# Fitting a nanobody to a helical patch of BlaI

An aspartate on one helix was the most distinctive residue of this site, a negative charge amid largely nonpolar neighbours. It belonged to our target, the transcriptional regulator BlaI from Actinomycetota.

The target sequence: MFGDLEQAVMDVLWASPTAMSVRDVQAALANDRELAYTTVMTVMDRLAKKGQVTRELDGRAWQYRPSRTWVQMVANEIVGILSNGTPEQARAVLEAVHERVG

The starting nanobody: EVQLVESGGGLVQPGGSLRLSCAASGRTSSIFTMAWFRQAPGQEREFVAGIVVSVSWTLYADSVRGRFTNSRDNSKNTLYLQMNSLRAEDTAVYYCAASVIRGSLPIFLESTYNYWGQGTLVTVSS

Predicted structure:
């Protein structure tokens, strides 16, 4: 679903009460790992191109927020996987998942 | 099933320091966020500090920024709140909270959290 750094960025964005700039995300990740600004920017740009985050220009800096909640994102991924099967196969998989999750 | 146990509360003079601990047990690998809330007598419970576990990113209420430090020892599944420069208005019961749900709910809202400790009393008095 996400690479290691992509996941870290998304975890920050999902927890944040407000949209975040590249510098905000860089600062949030600093306790975990030292990352160059351009590395964080590249990851956030990739996430935007994948449709995982949206951004708006606020003054001089882009502000990023998640396009979807984590639940919505995971559900979309599951639907994508199931789309190669029949509706009957999809229902059977969902039932099996339900049994395993509880 | 996550259980949270706070410790470290007590009586301290203004300007003093205390360190609170919150030990998490059970399905701790599923914890997404942890937070400290506090409730003074007659007041609503308010957010103090939170942490996004996977990246050790901490957020603070404005009233404690610069005085309190939130940190976590991942190997012990223990959240710490180092409280410095304590003031009378910091007197409250402090609660540890945890959420296992990644999502859209802000880290500072009580409703974000499914698991709560029983609280530890901090009294700041001369």
């Amino acid at each position: 679903m996400f690479g290691d750094l992509e996941q870290a960025v998304m975890d920050v964005l999902w927890a944040s009460p407000t949209a975040m700039s590249v510098r905000d995300v860089q600062a949030a990740l600093a306790n975990d790992r030292e990352l160059a600004y351009t590395t964080v920017m590249t990851v956030m740009d990739r996430l935007a191109k994948k449709g995982q985050v949206t951004r708006e220009l606020d003054g001089r800096a882009w502000q990023y927020r998640p396009s979807r909640t984590w639940v919505q994102m995971v559900a979309n991924e599951i639907v994508g996987i199931l789309s190669n099967g029949t509706p009957e196969q999809a229902r059977a998989v969902l039932e099996a998942v339900h049994e395993r999750v509880g | 099933e996550v259980q949270l146990v706070e410790s470290g509360g007590g009586l301290v003079q203004p300007g003093g320091s205390l360190r609170l601990s919150c030990a998490a047990s059970g399905r701790t690998s599923s914890i997404f966020t942890m937070a400290w809330f506090r409730q003074a007598p007659g007041q609503e419970r308010e957010f103090v500090a939170g942490i996004v576990v996977s990246v050790s990113w901490t957020l603070y209420a404005d009233s404690v920024r610069g005085r309190f430090t939130n940190s976590r020892d991942n190997s012990k599944n223990t959240l710490y709140l180092q409280m410095n420069s304590l003031r009378a208005e910091d007197t409250a019961v402090y609660y540890c909270a945890a959420s296992v749900i990644r999502g859209s709910l802000p880290i500072f809202l009580e409703s974000t959290y499914n698991y709560w400790g029983q609280g530890t009393l901090v009294t700041v008095s001369s």

Every structure and binding change here was computed, and none was measured. Numbering runs sequentially along each chain, without an antibody scheme.

That aspartate, the target's D11, initially made a hydrogen bond with the binder's S54 in CDR2 and a salt bridge with its R102 in CDR3. Around it, binder residues V55 and W57 lay against the target's helices, while P106 and F108 met the target's loop residue P17.

## L105G

We begin in CDR3, where the binder's L105 only grazed the target's W14. Put simply, L105G was predicted to make the binder stick far more tightly, and this mutant became the best design so far. Glycine merely brushed the target's W14 and A15, so contacts did not explain the gain. Perhaps losing the side chain relieved crowding or allowed a better backbone shape.

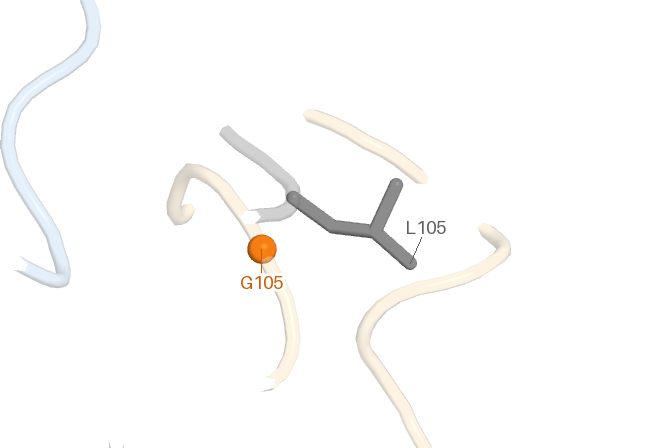
L105G, with no target residue near enough to draw; close-ups show old side chains in gray, new ones in orange and target residues in blue. Only one of the repeated predictions is pictured each time, with dashes for its possible hydrogen bonds; the description keeps to bonds found in a majority of the models.

## F108D

Further along CDR3, F108 rested on the target's P17. F108D left the nanobody a stronger binder in the prediction, and it was carried forward. Aspartate still lay against P17, now joined by the binder's I107, while the binder's I101 lost contact with the target's W70. The aromatic ring was apparently unnecessary, and the loop may have settled differently without it.

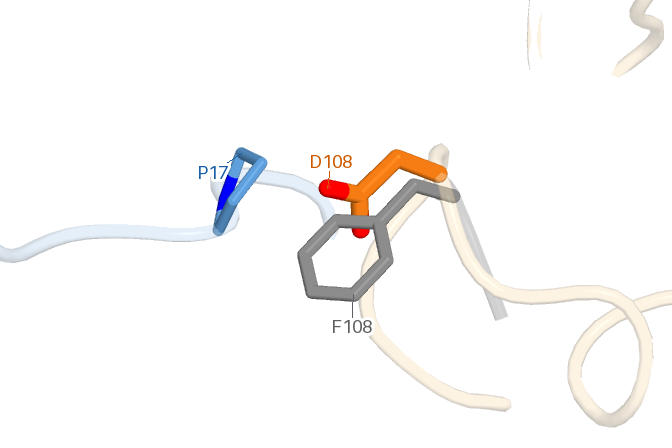
F108D beside the target's P17.

## W57Y

In CDR2, W57 covered the target's V12, S16, M20 and A28. With W57Y, the nanobody was expected to bind about as well, so tryptophan stayed. Tyrosine touched the target's V12, A15 and A28, and the binder's I107 came off the target's P17. A smaller aromatic ring seemed able to do much the same job.

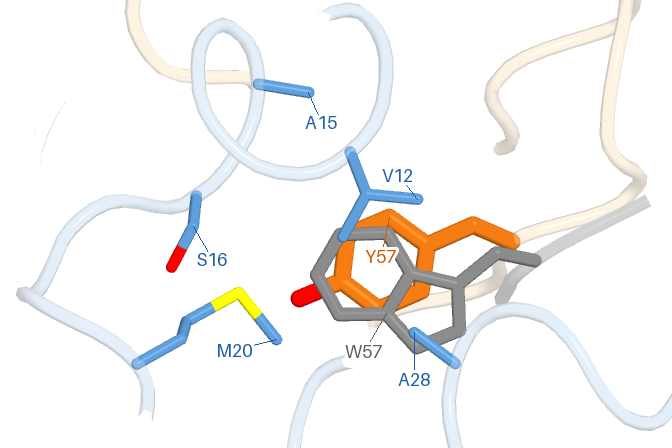
W57Y with the target's V12, A15, S16, M20 and A28.

## V55A

Nearby in CDR2, V55 sat against the target's A8, L29 and D32. V55A made the modelled binder stick less tightly and was dropped. Alanine only skimmed the surface, although the binder's S56 gained a hydrogen bond to the target's D32. A lone methyl group was probably too small to fill the space between the helices.

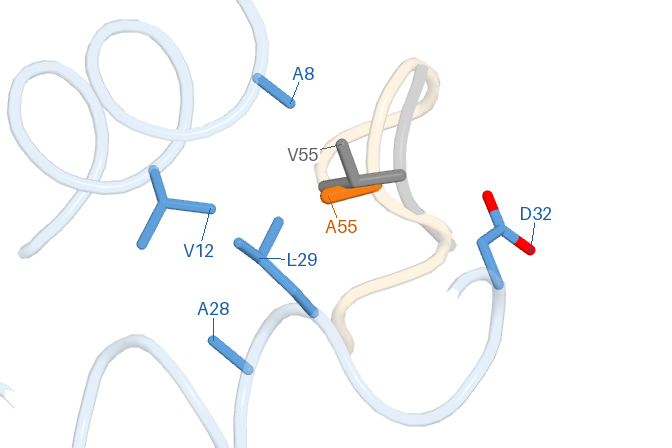
V55A among the target's A8, V12, A28, L29 and D32.

## S54R, S56R, W57D and L59Y

This mutant combined S54R, S56R, W57D and L59Y in CDR2. On the target, S54 had bonded to D11, S56 had grazed N31, W57 had covered the V12 patch and L59 had touched P17. The set left a far weaker predicted binder and was discarded.

R54 traded the target's D11 for a salt bridge with its D4, but came near the like charge of its R33. D57 retained only the target's A28, R56 bonded to its N31, and Y59 met its S16 and P17. Repulsion, the lost D11 bond and lost aromatic packing could each have contributed.

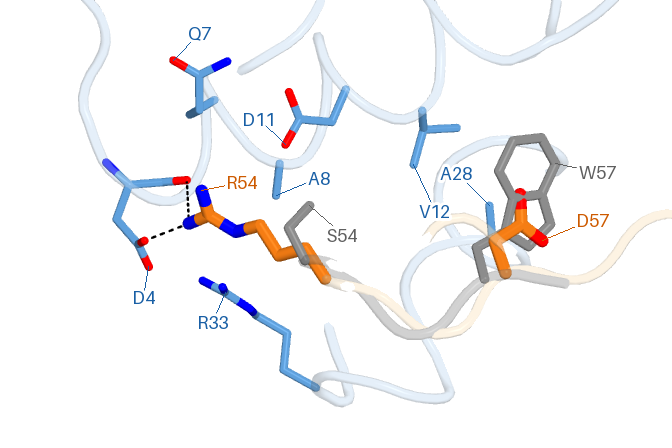
S54R and W57D with the target's D4, Q7, A8, D11, V12, A28 and R33.

## V55F, W57S, R102F and G105L

Here V55F and W57S came with R102F and G105L. V55 and W57 had lain against the helices, R102 had engaged the target's D11 and W70, and G105 had brushed its W14 and A15. The computed verdict was much worse binding, and nothing was kept.

The mutant could not be placed reliably, so its contacts were unknown. It had given up an aromatic ring at 57, a salt-bridging arginine and the glycine at once, and no single replacement could be blamed.

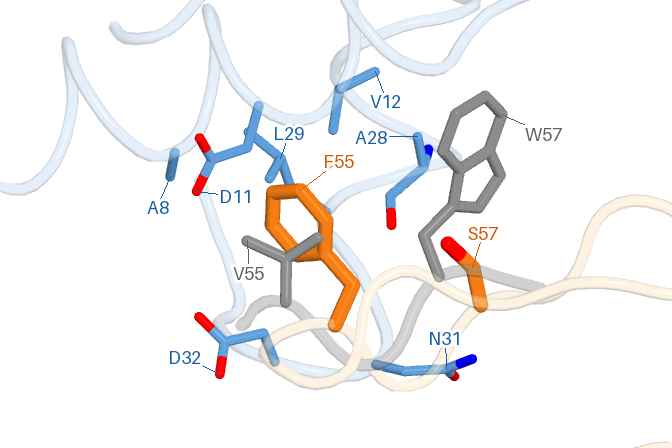
V55F and W57S, laid onto the earlier design's pose, with the target's A8, D11, V12, A28, L29, N31 and D32.

## V55P, G103P, G105D and P106R

Next, V55P changed the valine against the target's A8, L29 and D32, while G103P, G105D and P106R changed CDR3 residues lightly touching the area around its W14. Together they were predicted to make the binder stick far less tightly, and they were set aside. No trustworthy arrangement of the complex emerged. Proline restricts a backbone and glycine frees it, so these exchanges may have distorted both loops.

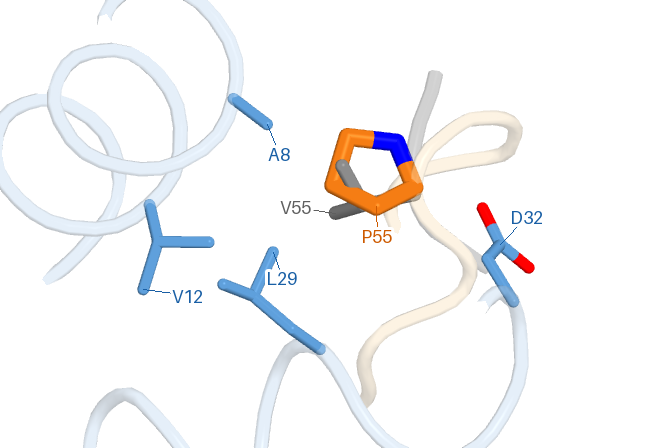
V55P with the target's A8, V12, L29 and D32.

## S56W, G105P, I107M and D108A

Now consider S56W, G105P, I107M and D108A. The binder's S56 and G105 had made only glancing contacts, I107 and D108 had rested on the target's P17, and I107 had bonded backbone to backbone with its A15. This combination left a much weaker binder in the model and was not adopted.

M107 kept the backbone bond, but neither it nor A108 held P17, and P105 had no lasting contact. W56 engaged the target's N31, and W57 gained its A15. A stiffened CDR3 slipping off P17 was one plausible explanation.

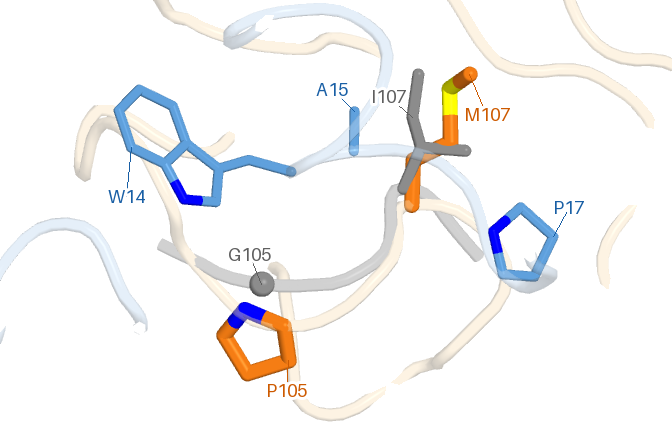
I107M and G105P near the target's W14, A15 and P17.

## W57Y, S99H, D108N and E110P

W57Y returned alongside S99H, D108N and E110P in CDR3. W57 had covered the target's V12 patch and D108 its P17, whereas S99 and E110 had no persistent contacts. The mutant was expected to bind essentially no differently, and the best design so far stood. Y57 touched the target's V12 and A28, N108 kept P17, and H99 and P110 stayed clear. The replacements at the interface were conservative, which may explain the tolerance.

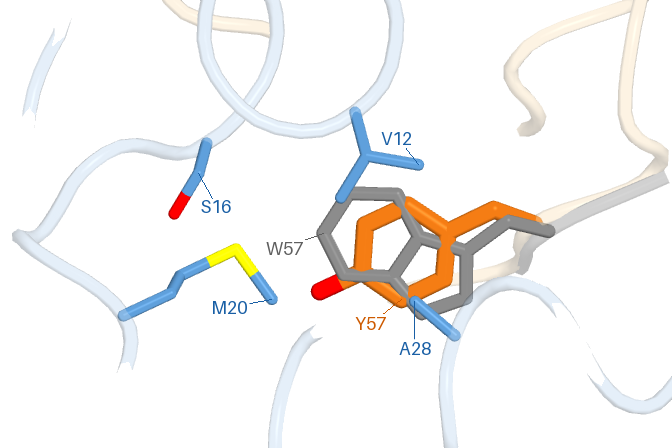
W57Y against the target's V12, S16, M20 and A28.

## W57Y, T58I, I107M and N114Q

Another mutant joined W57Y to T58I, I107M and N114Q. W57 had lain on the same patch, I107 had held the target's A15 and P17, and T58 and N114 had no stable contact. In short, these replacements made the binder stick more tightly in the prediction, giving a new best design so far.

Y57 covered the target's V12, A15, S16 and A28, I58 grazed its N31, and Q114 remained out of contact. M107 kept the backbone bond and leaned on A15 instead of P17. Closer packing around A15 may have helped, but the credit belonged to the set, since W57Y alone had been neutral.

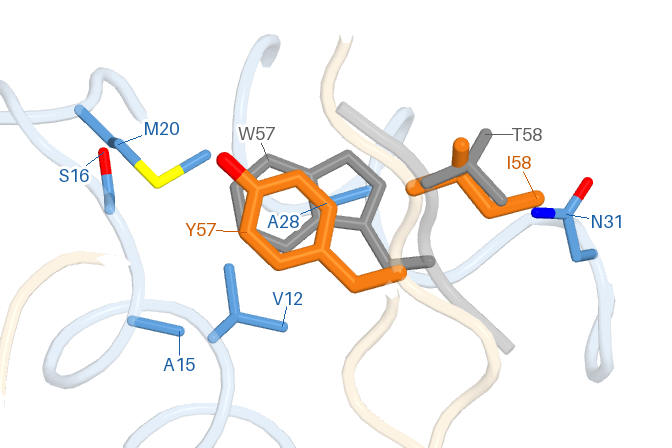
W57Y and T58I with the target's V12, A15, S16, M20, A28 and N31.

## S56R

The binder's S56 now made a backbone hydrogen bond to the target's N31. S56R left an about equally good predicted binder, and serine was retained. Arginine preserved that bond, added one to the backbone of N31 and lay against the residue. The cost of ordering a long, flexible side chain may have offset those additions.

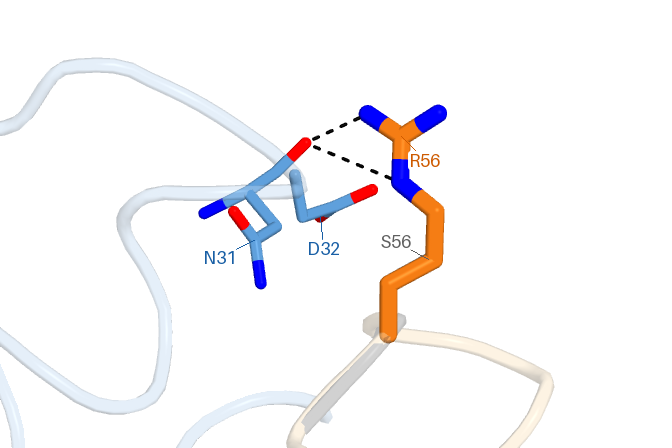
S56R beside the target's N31 and D32.

## L59G

At the end of CDR2, L59 leaned on the target's P17. The prediction for L59G was roughly unchanged binding, and it was not taken up. Glycine lost the contact, and in CDR3, M107 took over from P106 against P17. The leucine seemed dispensable, perhaps because CDR3 still covered that target proline.

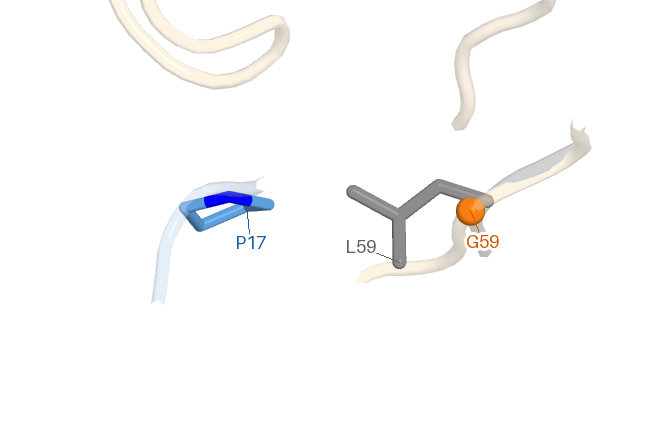
L59G beside the target's P17.

## G105V

Back in CDR3, G105 lightly touched the target's W14 and A15. Put simply, G105V made the modelled binder stick far less tightly, so glycine stayed. Valine brushed the same residues, but the binder's Y57 lost the target's A15, and its R102 lost the target's Q7. As with leucine, a side chain here probably altered the loop's shape or seating, with effects felt across the interface.

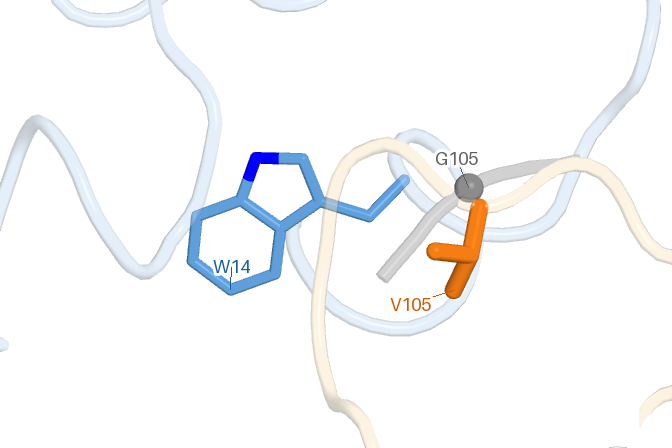
G105V near the target's W14.

## L109N

The binder's L109, also in CDR3, had no lasting contact with the target. L109N left a comparably good binder by prediction and was not carried forward. Asparagine made no stable contact either, suggesting that this position lay outside the working interface.

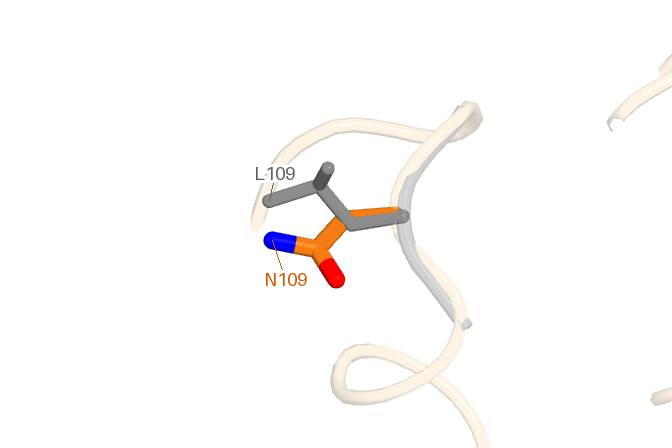
L109N, with no target residue close enough to be shown.

## V55I

In CDR2, V55 was resting on the target's A8 and L29. With V55I, computed binding was about the same, and valine remained. Isoleucine also reached the target's D11, V12 and D32, but the binder's S54 lost its hydrogen bond to D11. The added packing and the lost bond may have cancelled out.

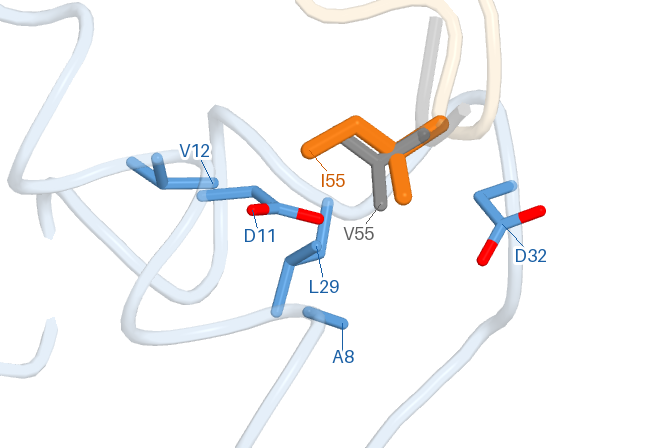
V55I among the target's A8, D11, V12, L29 and D32.

## I58L, G103K, G105V and D108I

This mutant carried I58L, G103K, G105V and D108I. On the target, I58 had grazed N31, both glycines had skimmed the W14 region, and D108 had touched P17. The binder was predicted to stick much less tightly, and the set was rejected.

K103 reached the target's M73, and V105 met its W70, which the binder's R102 lost. L58 and I108 kept the old contacts, while Y57 gained the target's M20. G105V had been very costly alone, making it the likeliest cause, though the others may have contributed.

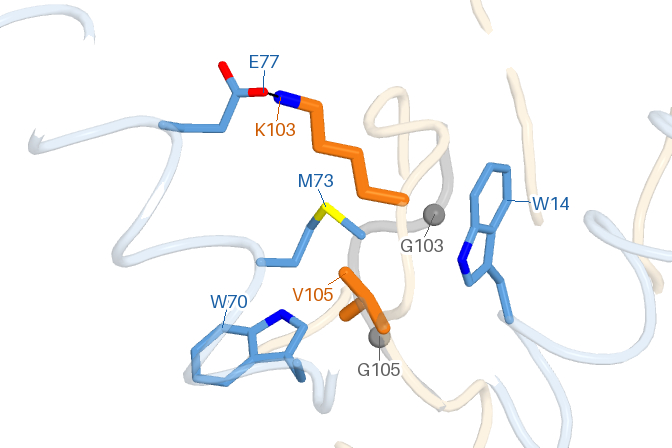
G103K and G105V, with the old binder laid onto the new pose, near the target's W14, W70, M73 and E77.

## V52P

Early in CDR2, V52 made glancing contact with the target's D11 and A15. V52P left a weaker predicted binder and was dropped. Proline brushed only A15, while the binder's V55 gained the target's V12 and its S56 made a backbone bond to the target's D32. These contacts did not explain the loss; proline may have strained the backbone entering the loop.

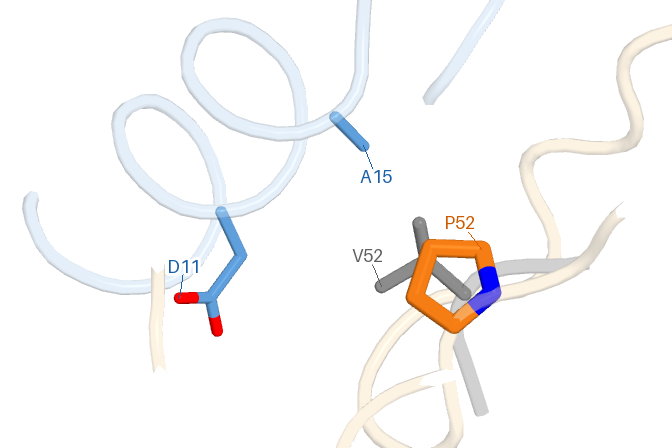
V52P near the target's D11 and A15.

## S56F

S56F again replaced the CDR2 serine whose backbone bonded to the target's N31. The mutant was expected to bind much as before, so serine stayed. Phenylalanine preserved the bond, as arginine had, presumably because a backbone interaction asks little of the side chain.

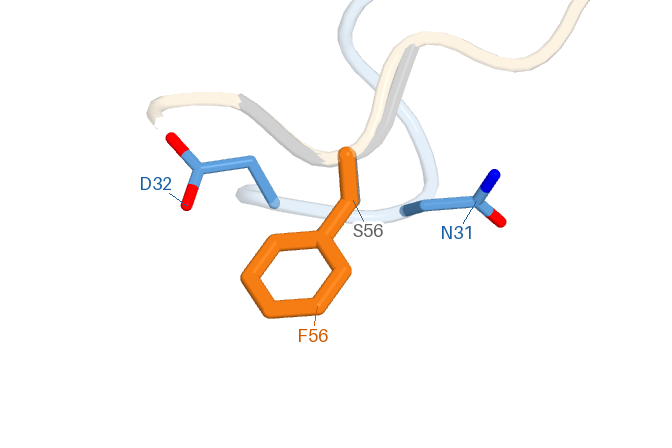
S56F beside the target's N31 and D32.

## L105G, F108D, W57Y, T58I, I107M and N114Q together

The best design overall carried L105G, F108D and the jointly introduced W57Y, T58I, I107M and N114Q. It was predicted to bind far better than the starting nanobody, with a confidently modelled interface.

Its sequence: EVQLVESGGGLVQPGGSLRLSCAASGRTSSIFTMAWFRQAPGQEREFVAGIVVSVSYILYADSVRGRFTNSRDNSKNTLYLQMNSLRAEDTAVYYCAASVIRGSGPMDLESTYQYWGQGTLVTVSS

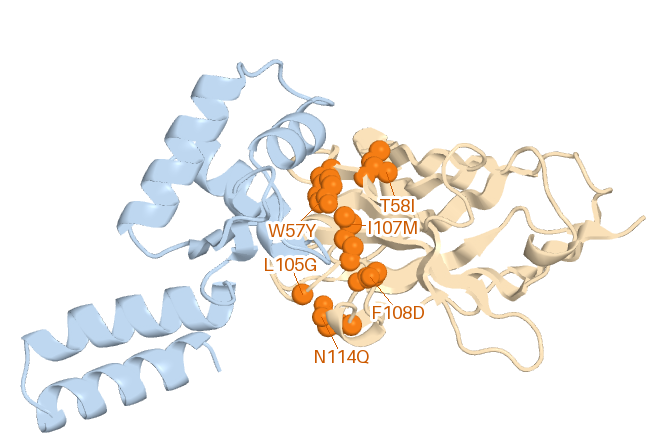
The final complex, with the target in pale blue, the binder in pale orange and side chains differing from the start as orange spheres.

So what did this target want? The predictions favored a binder that met the target's D11 with a small hydrogen-bonding residue at 54 and an arginine at 102, although neither was varied alone. They favored valine or isoleucine at 55 against the target's A8 and L29, and an aromatic ring at 57 over its V12 and A28. In CDR3, they favored glycine at 105 above all, and aspartate over phenylalanine at 108 beside the target's P17, with the backbone of 107 bonded to its A15.

Binder positions 56, 59 and 109 tolerated the single replacements tried. The predictions argued against shrinking 55 to alanine, putting proline at 52, replacing several of the main contact residues at once, and giving 105 a bulky side chain.